# Editing a nanobody against a bacterial MmcQ/YjbR protein

The target is a bacterial protein of the MmcQ/YjbR DNA-binding family.

Target sequence: MVPRTPKAHPQREAFLAFALTLPEAWEDFPWGESVAKVKKKVFVFFGVELSGALKLCVKLPASGREALELDEAEPAGYGLGKSGWVVIEYGPKEKADPDQVRDWILESYCAVAPKALAAQVE

The binding site combines hydrophobic side chains on beta strands with aromatic and charged residues in loops. The binder is a 117-residue nanobody, numbered sequentially rather than by an antibody scheme.

Starting design: QVQLAESGGGLVQPGGSLRLSCSASGGIDGIFGMGWYRQAPGKQRELVASINGIFDGRTNYADSVKGRFTISRDNVEKRVYLEMNNLKPEDTAVYYCNAGDVDDDYWGQGTQVTVSS

Predicted structure:
């Protein structure tokens, strides 16, 4: 049986590190999945795929419609898509545009963080 | 407000099986994860199994239950099941259903599982 924790996508660590630089951001593992939170609110989910793919889920009230035009993006399931959450997936050998992904993470952070914290990075 | 209801606990002999069920009343649109925790007397609450709604039903299990327990979800009814096989006395605990959305998490009242001859 193949181990359940294969090698992560090459860019995953950097995007997680960026998320954790945001004011009062912290990493939690609800139900065993890595997320970045500010206060009690999740602003990015980081998936670990057995294939080595990179999956992110972020809240995009401003960029969501444009993001959903991309092949790698789809609305989040279970009602979260109605609230602006978008799942973005890159294959194991696919390179994400790091500026684009950081912009999405920042938009999501600002969408859920308290106004005072969001103001520090806007 | 989400309310979680557990069922299926009880007394069982070692080697036996039980199936726990958890349902959410009041609607759970936006629930990204559901799972089971357990707490034995004198021990801290620990994750047993979870299933993530965001990433197509990814499951996680505690090492102590791998191969014996299976978590599953009914996507239509927003209900989660824990099938527990080959139960051991050390599985004796109160089992809690837990669910979360992006703003908050919710806990059931717990259901007792006792494994004893």
């Amino acid at each position: 049986m193949v181990p359940r924790t294969p090698k992560a996508h090459p860019q995953r660590e950097a995007f997680l590190a960026f998320a954790l630089t945001l004011p009062e951001a912290w990493e939690d593992f609800p139900w065993g999945e890595s997320v970045a939170k500010v206060k009690k609110k999740v602003f990015v989910f980081f998936g670990v795929e057995l294939s080595g793919a990179l999956k992110l889920c972020v809240k995009l009230p401003a960029s969501g419609r444009e993001a959903l035009e991309l092949d790698e993006a789809e609305p989040a399931g279970y009602g979260l898509g109605k609230s602006g959450w978008v799942v973005i997936e890159y294959g194991p050998k696919e390179k994400a545009d790091p500026d684009q992904v950081r912009d999405w993470i920042l938009e999501s952070y600002c969408a859920v963080a308290p106004k005072a914290l969001a103001a520090q990075v806007e | 407000q989400v309310q979680l209801a557990e069922s299926g606990g009880g007394l069982v002999q070692p080697g036996g099986s039980l199936r726990l069920s958890c349902s959410a009343s009041g609607g759970i649109d936006g629930i990204f994860g559901m799972g089971w925790y357990r707490q034995a007397p004198g021990k801290q609450r620990e994750l047993v199994a979870s299933i993530n709604g965001i990433f197509d039903g990814r499951t996680n299990y505690a090492d102590s239950v791998k191969g014996r327990f299976t978590i599953s979800r009914d996507n239509v009814e927003k209900r989660v099941y824990l099938e527990m096989n080959n139960l051991k006395p050390e599985d004796t605990a109160v089992y809690y259903c837990n669910a979360g959305d992006v703003d908050d998490d919710y806990w059931g009242q717990g259901t007792q599982v006792t494994v004893s001859s």

Every structure and binding outcome here comes from computation, with nothing measured.

At the start, the binder's CDR1 lies against target Trp31 and Phe45, while CDR2 covers the strand surface around target Phe45 and Cys57. CDR3 forms a backbone hydrogen bond with target Val42 and salt bridges with target Lys40 and Lys41. Each round edits the working design, meaning the best so far, and is compared with it.

## 1. G33L

Is the G33L variant predicted to bind more strongly than the working design, or more weakly?

More weakly. Binder Gly33 in CDR1 only grazes target Trp31, and with leucine the complex cannot be modelled reliably. There may be no room for a branched side chain here, or the loop may need glycine's flexibility. Glycine stays.

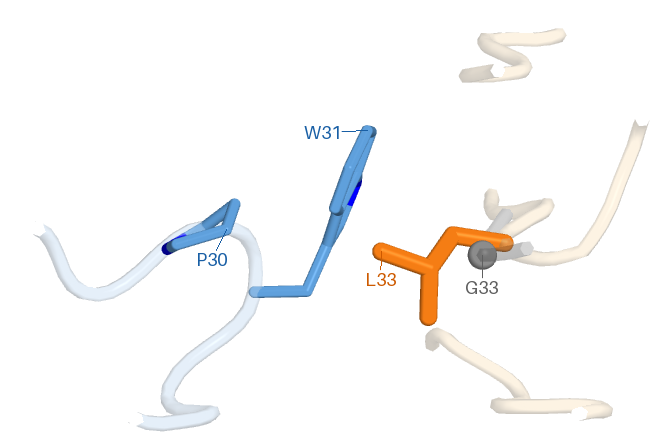
G33L near target Pro30 and Trp31, with the old side chain in gray, the new one in orange and target residues in blue. Throughout, dashed lines are the polar contacts of just the one model drawn; a bond that most other predictions lack is treated as absent in the text.

## 2. T59D

Does T59D weaken the interaction?

No, predicted binding is essentially unaffected. Neither residue at this CDR2 position keeps a contact with the target. Nearby, salt bridges from binder Asp56 to target Lys55 and binder Arg58 to target Glu49 disappear, and Arg58 approaches the like-charged Lys55. Those charge pairs appear dispensable. The edit is not kept.

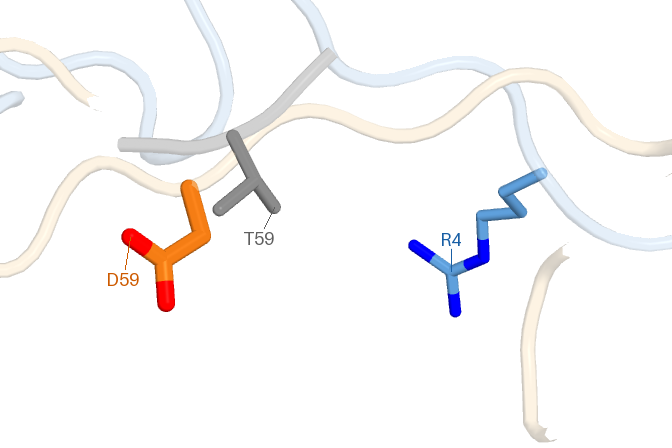
T59D, shown with target Arg4.

## 3. M34V

If you tried M34V, what would you anticipate?

Essentially no change in computed binding. Methionine and the shorter valine both just brush target Trp31 from CDR1. Binder Asp56 again loses its salt bridge to target Lys55 without evident cost. Methionine remains.

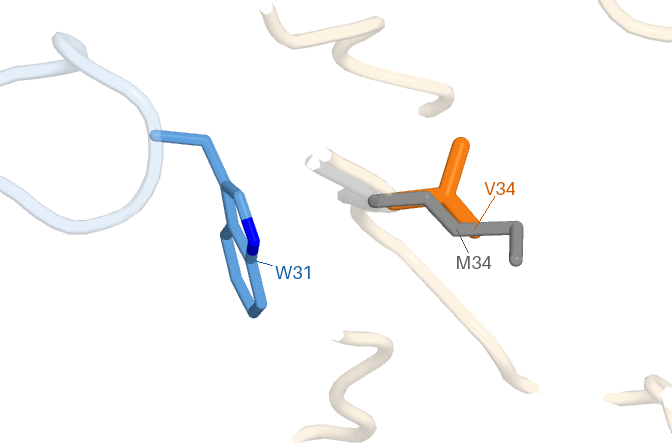
M34V, shown with target Trp31.

## 4. A99M

How is A99M expected to compare with the working design?

Binding is likely comparable. Binder Ala99 in CDR3 makes only marginal contact with target Trp31, and the longer methionine adds no packing against the target. Alanine stays.

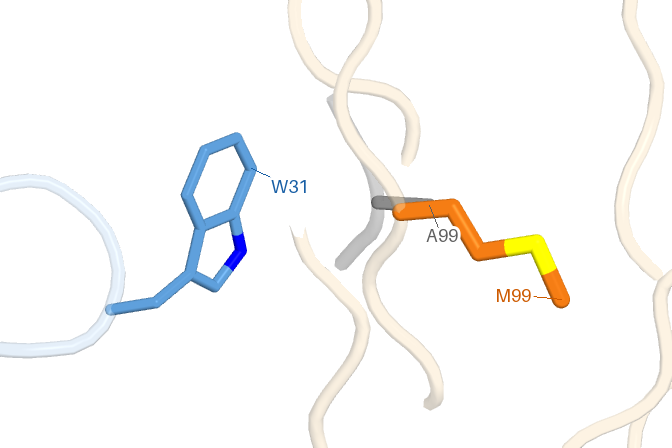
A99M, shown with target Trp31.

## 5. S50L

Does S50L raise, lower or preserve binding?

It preserves predicted binding. Binder Ser50 in CDR2 rests against target Trp31 and hydrogen-bonds to its backbone. Leucine keeps only the packing, so either the bond matters little or nonpolar contact compensates. Serine is retained.

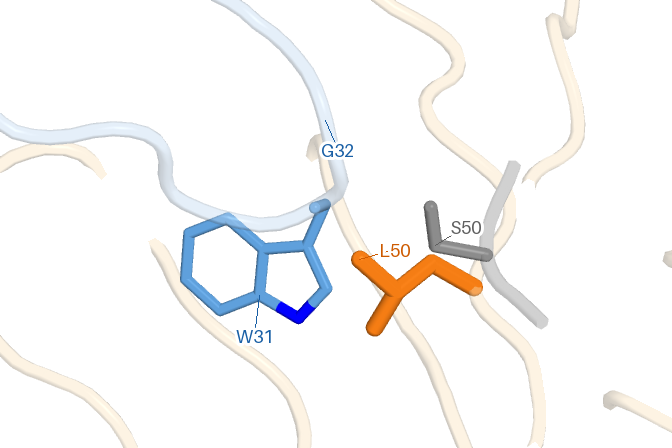
S50L, shown with target Trp31 and Gly32.

## 6. D104E

Is binding lost with D104E?

No, it is predicted to hold. Binder Asp104 in CDR3 forms a salt bridge with target Lys40, whereas the longer glutamate finds no lasting partner. Water competes for charged groups, which may explain why this bridge is worth little. Aspartate stays.

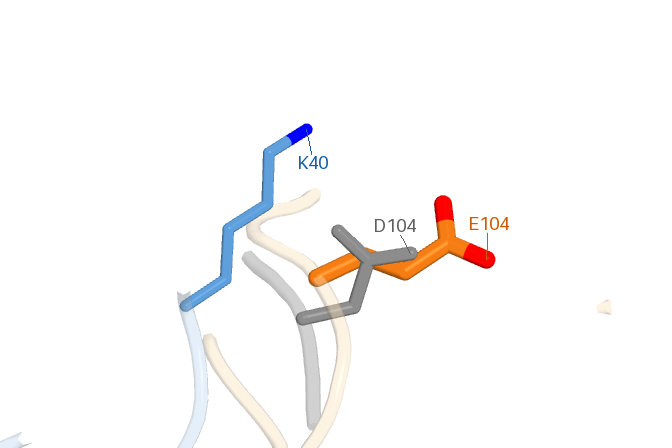
D104E, shown with target Lys40.

## 7. G35S

Does G35S make a stronger binder or a weaker one?

Neither; modelled binding is equivalent. Like glycine, serine at this CDR1 position scarcely reaches target Trp31. The bridge from binder Asp104 to target Lys40 drops out again, and the edit is set aside.

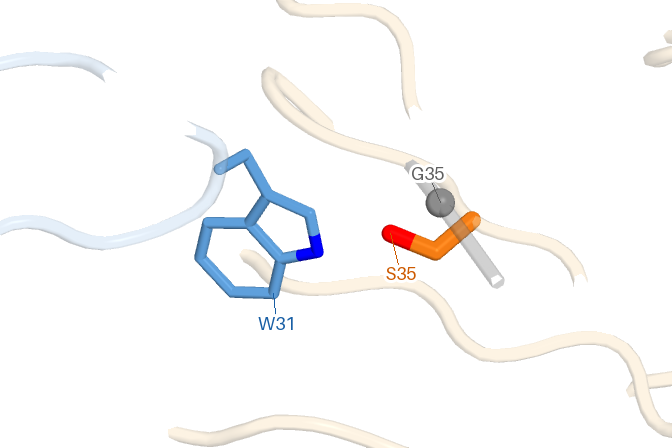
G35S, shown with target Trp31.

## 8. D103E

Does D103E weaken the hold on the target?

No, the computed interaction is about the same. Glutamate keeps the salt bridge that binder Asp103 makes from CDR3 to target Lys41 and also leans against that lysine. Either acid seems to serve, and the starting sequence remains the working design.

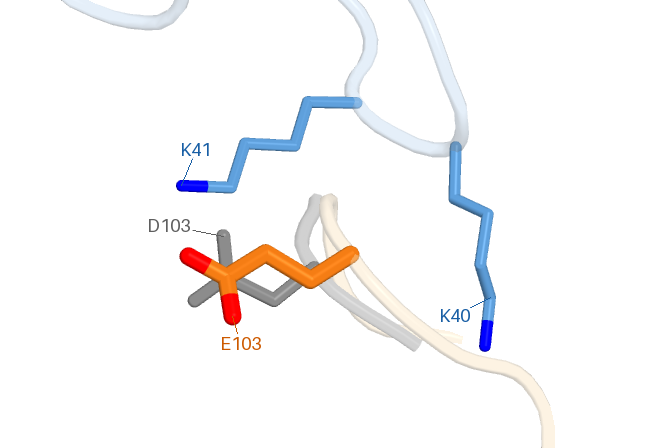
D103E, shown with target Lys40 and Lys41.

## 9. G53F

What would you expect from trying G53F?

An improvement in predicted binding. Binder Gly53 in CDR2 hardly meets target Tyr78, while phenylalanine packs against it. Binder Asp74 and Asn75 also gain backbone hydrogen bonds to that tyrosine.

Elsewhere, binder Phe32 replaces binder Val102 against target Trp85, binder Ser50 loses its hydrogen bond to target Trp31, and binder Ile54 leaves target Leu80. Giving the tyrosine a side chain to rest on plausibly outweighs these losses. G53F joins the working design.

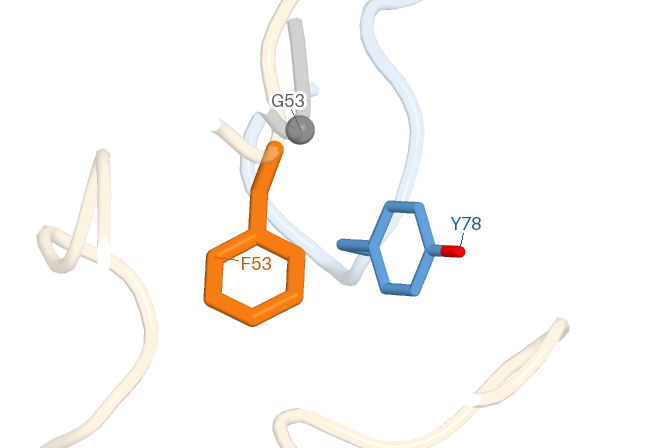
G53F, shown with target Tyr78.

## 10. F32M

What is the expected outcome of F32M?

Binding is likely impaired. Binder Phe32 in CDR1 nestles among target Trp31, Phe45, Leu80 and Trp85. Methionine keeps all but Trp85, which binder Val102 picks up while losing its packing against target Lys41. The new backbone bonds to target Tyr78 also vanish. This aromatic cluster may suit a rigid ring better than a flexible chain. The edit is dropped.

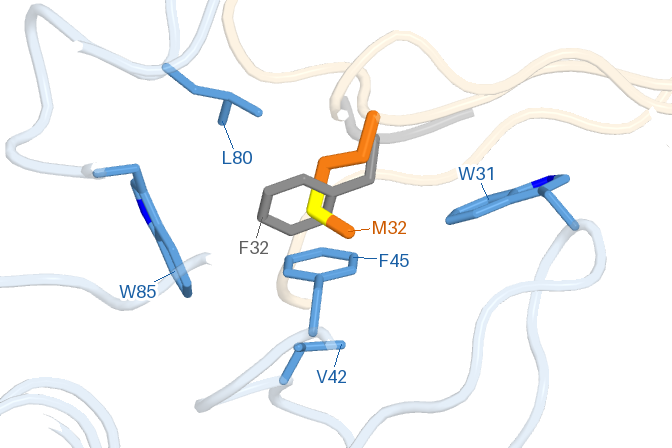
F32M among target Trp31, Val42, Phe45, Leu80 and Trp85.

## 11. G30I

Is binding raised, lowered or preserved by G30I?

It is predicted to fall. Binder Gly30 in CDR1 skims target Leu80, and isoleucine packs against it, but binder Phe55 loses contact with target Glu33 and Val87. The added bulk may shift how the nanobody sits, so that a local gain costs more elsewhere. Glycine remains.

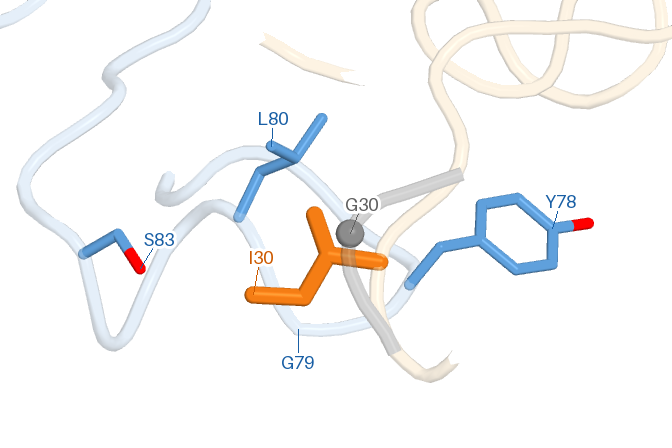
G30I near target Tyr78, Gly79, Leu80 and Ser83, with the old binder overlaid on the new pose.

## 12. F32Y

Is binding lost with F32Y?

No, the prediction is a gain. Tyrosine keeps the contacts of binder Phe32 with target Trp31 and Phase45's ring, exchanging target Leu80 and Trp85 for Pro30. The binder's framework residues Tyr37 and Leu47 now close against Trp31, and binder Ile54 regains Leu80.

Binder Phe55 gives up target Glu33 and Val87, while binder Asp56 moves clear of the like-charged target Glu49. No hydrogen bond to the target appears for the new hydroxyl, so the benefit may come from keeping a ring while enclosing Trp31 more fully. F32Y is carried forward.

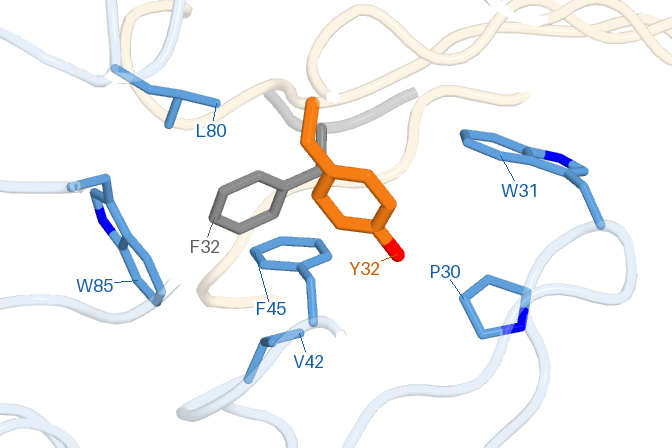
F32Y among target Pro30, Trp31, Val42, Phe45, Leu80 and Trp85.

## 13. V102P

Which better describes the V102P variant, stronger or weaker?

Weaker, by prediction. Binder Val102 in CDR3 lies against target Phe45 and Trp85. Proline preserves the backbone bond to target Val42 but trades Phe45 for target Leu80. Hydrogen bonds from binder Asn52 to target Glu33 and binder Asp74 to target Tyr78 also go. Valine's branched shape probably fits this strand surface better, and it stays.

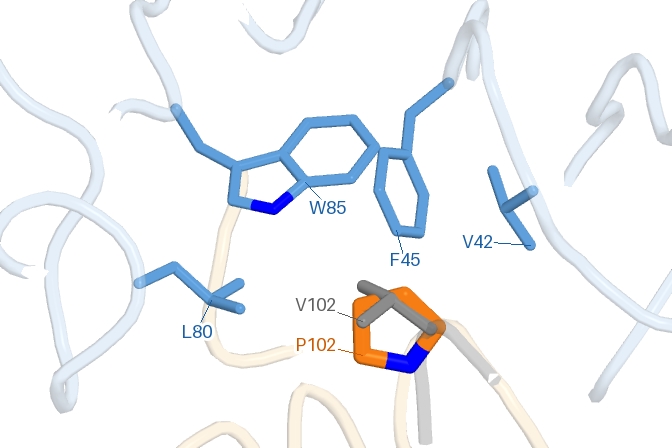
V102P, shown with target Val42, Phe45, Leu80 and Trp85.

## 14. N52S

Does N52S weaken the interaction?

Yes, the modelled interaction weakens. Binder Asn52 in CDR2 packs against target Glu33 and hydrogen-bonds to it, whereas serine seems too short to do either. Binder Arg58 also loses its salt bridge to that glutamate. New contacts, including a hydrogen bond from binder Arg73 to target Tyr78, apparently fail to compensate. Asparagine is retained.

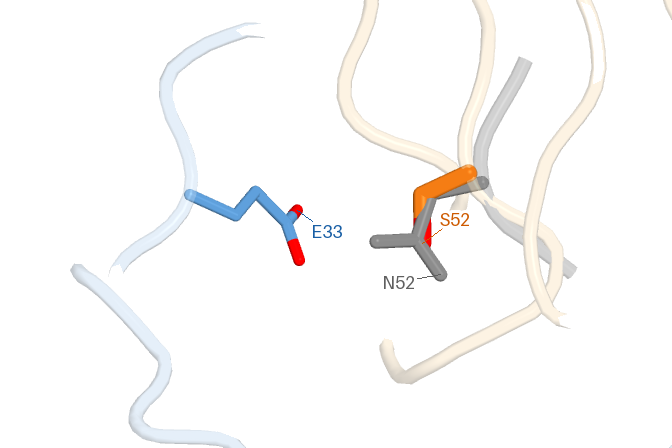
N52S, shown with target Glu33.

## 15. I54Q

If you tried I54Q, what outcome would you anticipate?

A large decline in predicted binding. Binder Ile54 in CDR2 fills a hydrophobic patch formed by target Phe45, Cys57 and Leu80. Glutamine keeps only Leu80 and hydrogen-bonds to the backbone of target Gly77. That polar bond seems a poor exchange for the lost nonpolar packing. Isoleucine stays.

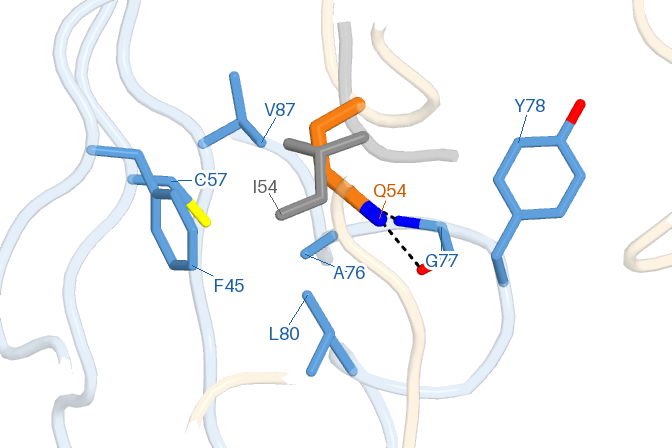
I54Q among target residues including Phe45, Cys57, Gly77 and Leu80.

## 16. A99G

How should A99G fare against the working design?

It is expected to bind less well. Alanine and glycine both merely graze target Trp31, though binder Glu77 loses a backbone hydrogen bond to target Tyr78. The local contacts explain little. Since methionine was tolerated, having a side chain may help steady CDR3. The edit is dropped.

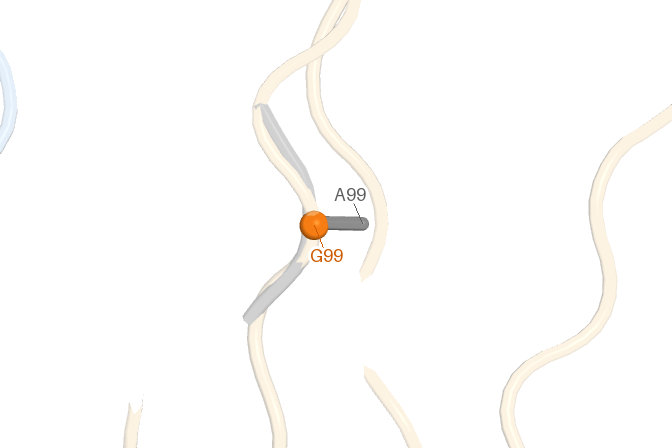
A99G, with no target residue close enough to be drawn.

## 17. D103Y

Does D103Y raise, lower or preserve binding?

It lowers computed binding. Binder Asp103 now only brushes target Lys40 and Lys41, and tyrosine packs against Lys41. Given that glutamate was tolerated, a negative charge near these lysines may matter more than added contact. Aspartate remains.

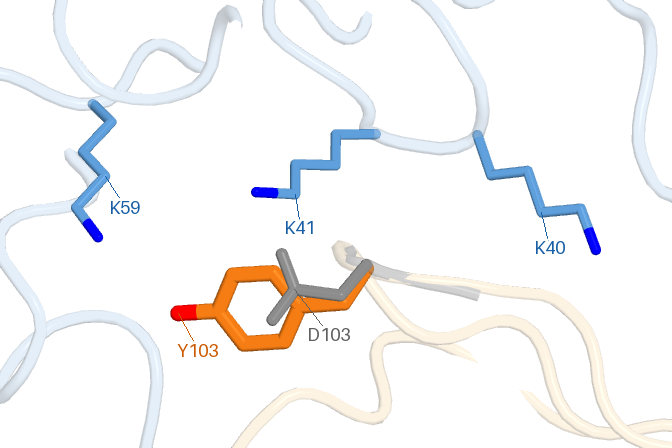
D103Y, shown with target Lys40, Lys41 and Lys59.

## 18. F53N

Is any binding lost with F53N?

No, predicted binding improves. Asparagine rests against target Tyr78 as phenylalanine did, so this contact needs no ring on the binder. Binder Asn52 gains packing with target Trp31, and binder Phe55 with target Phe46.

Against that, binder Tyr32 leaves target Pro30, binder Asp74 and Glu77 lose backbone bonds to Tyr78, and binder Asp56 nears the like-charged target Glu74. The contacts give no clear explanation, though a smaller side chain may let CDR2 settle better. F53N is kept.

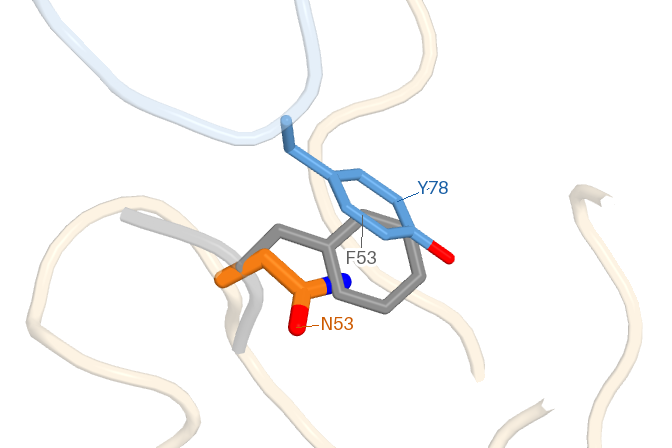
F53N, shown with target Tyr78.

## 19. I28F

Is the I28F variant a stronger binder or a weaker one?

A far weaker one, as modelled. Neither residue at this CDR1 position holds a contact with the target. Binder Asn52 leaves target Trp31, and binder Asn75 replaces binder Lys78 against target Tyr78. These shifts hardly account for so large a drop; perhaps the ring disturbs the loop's own packing. The edit is discarded.

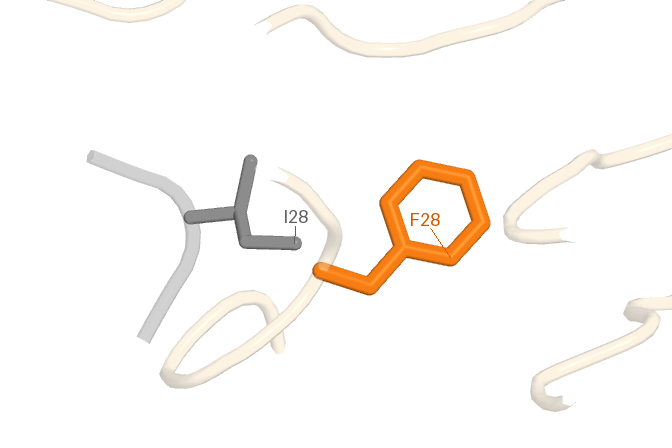
I28F, with the old binder overlaid on the new pose and no target residue close enough to be drawn.

## What does this target want from a binder?

The best design comes from round 18. It differs from the start by F32Y and G53N and is predicted to bind far better, with a confidently modelled interface.

Final design: QVQLAESGGGLVQPGGSLRLSCSASGGIDGIYGMGWYRQAPGKQRELVASINNIFDGRTNYADSVKGRFTISRDNVEKRVYLEMNNLKPEDTAVYYCNAGDVDDDYWGQGTQVTVSS

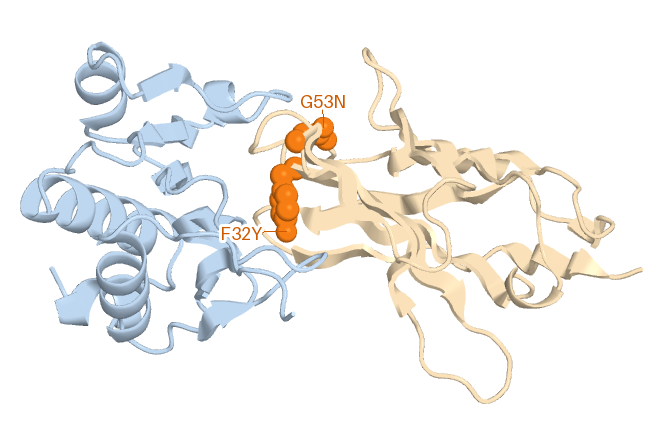
The final complex, with the target in pale blue, the binder in pale orange and side chains that differ from the start as orange spheres.

The predictions favor hydrophobic cover for the strand surface around target Phe45, supplied by binder Ile54, Phe55 and Val102, with Val102 also bonding to the backbone of target Val42. They favor an aromatic ring at binder position 32, where tyrosine does best and joins binder Tyr37, Leu47 and Ser50 around target Trp31.

Around that core, they favor binder Asn52 for reaching target Glu33 and a side chain at binder position 53 to meet target Tyr78, with asparagine ahead of phenylalanine. Either acid suits binder position 103 near target Lys41, while the salt bridges of binder Asp56 and Asp104 appear expendable.

The edits predicted to cost most are a polar glutamine at binder position 54 and a phenylalanine at position 28. The predictions also argue against bulk at binder Gly30 or Gly33, proline at position 102 and glycine at position 99.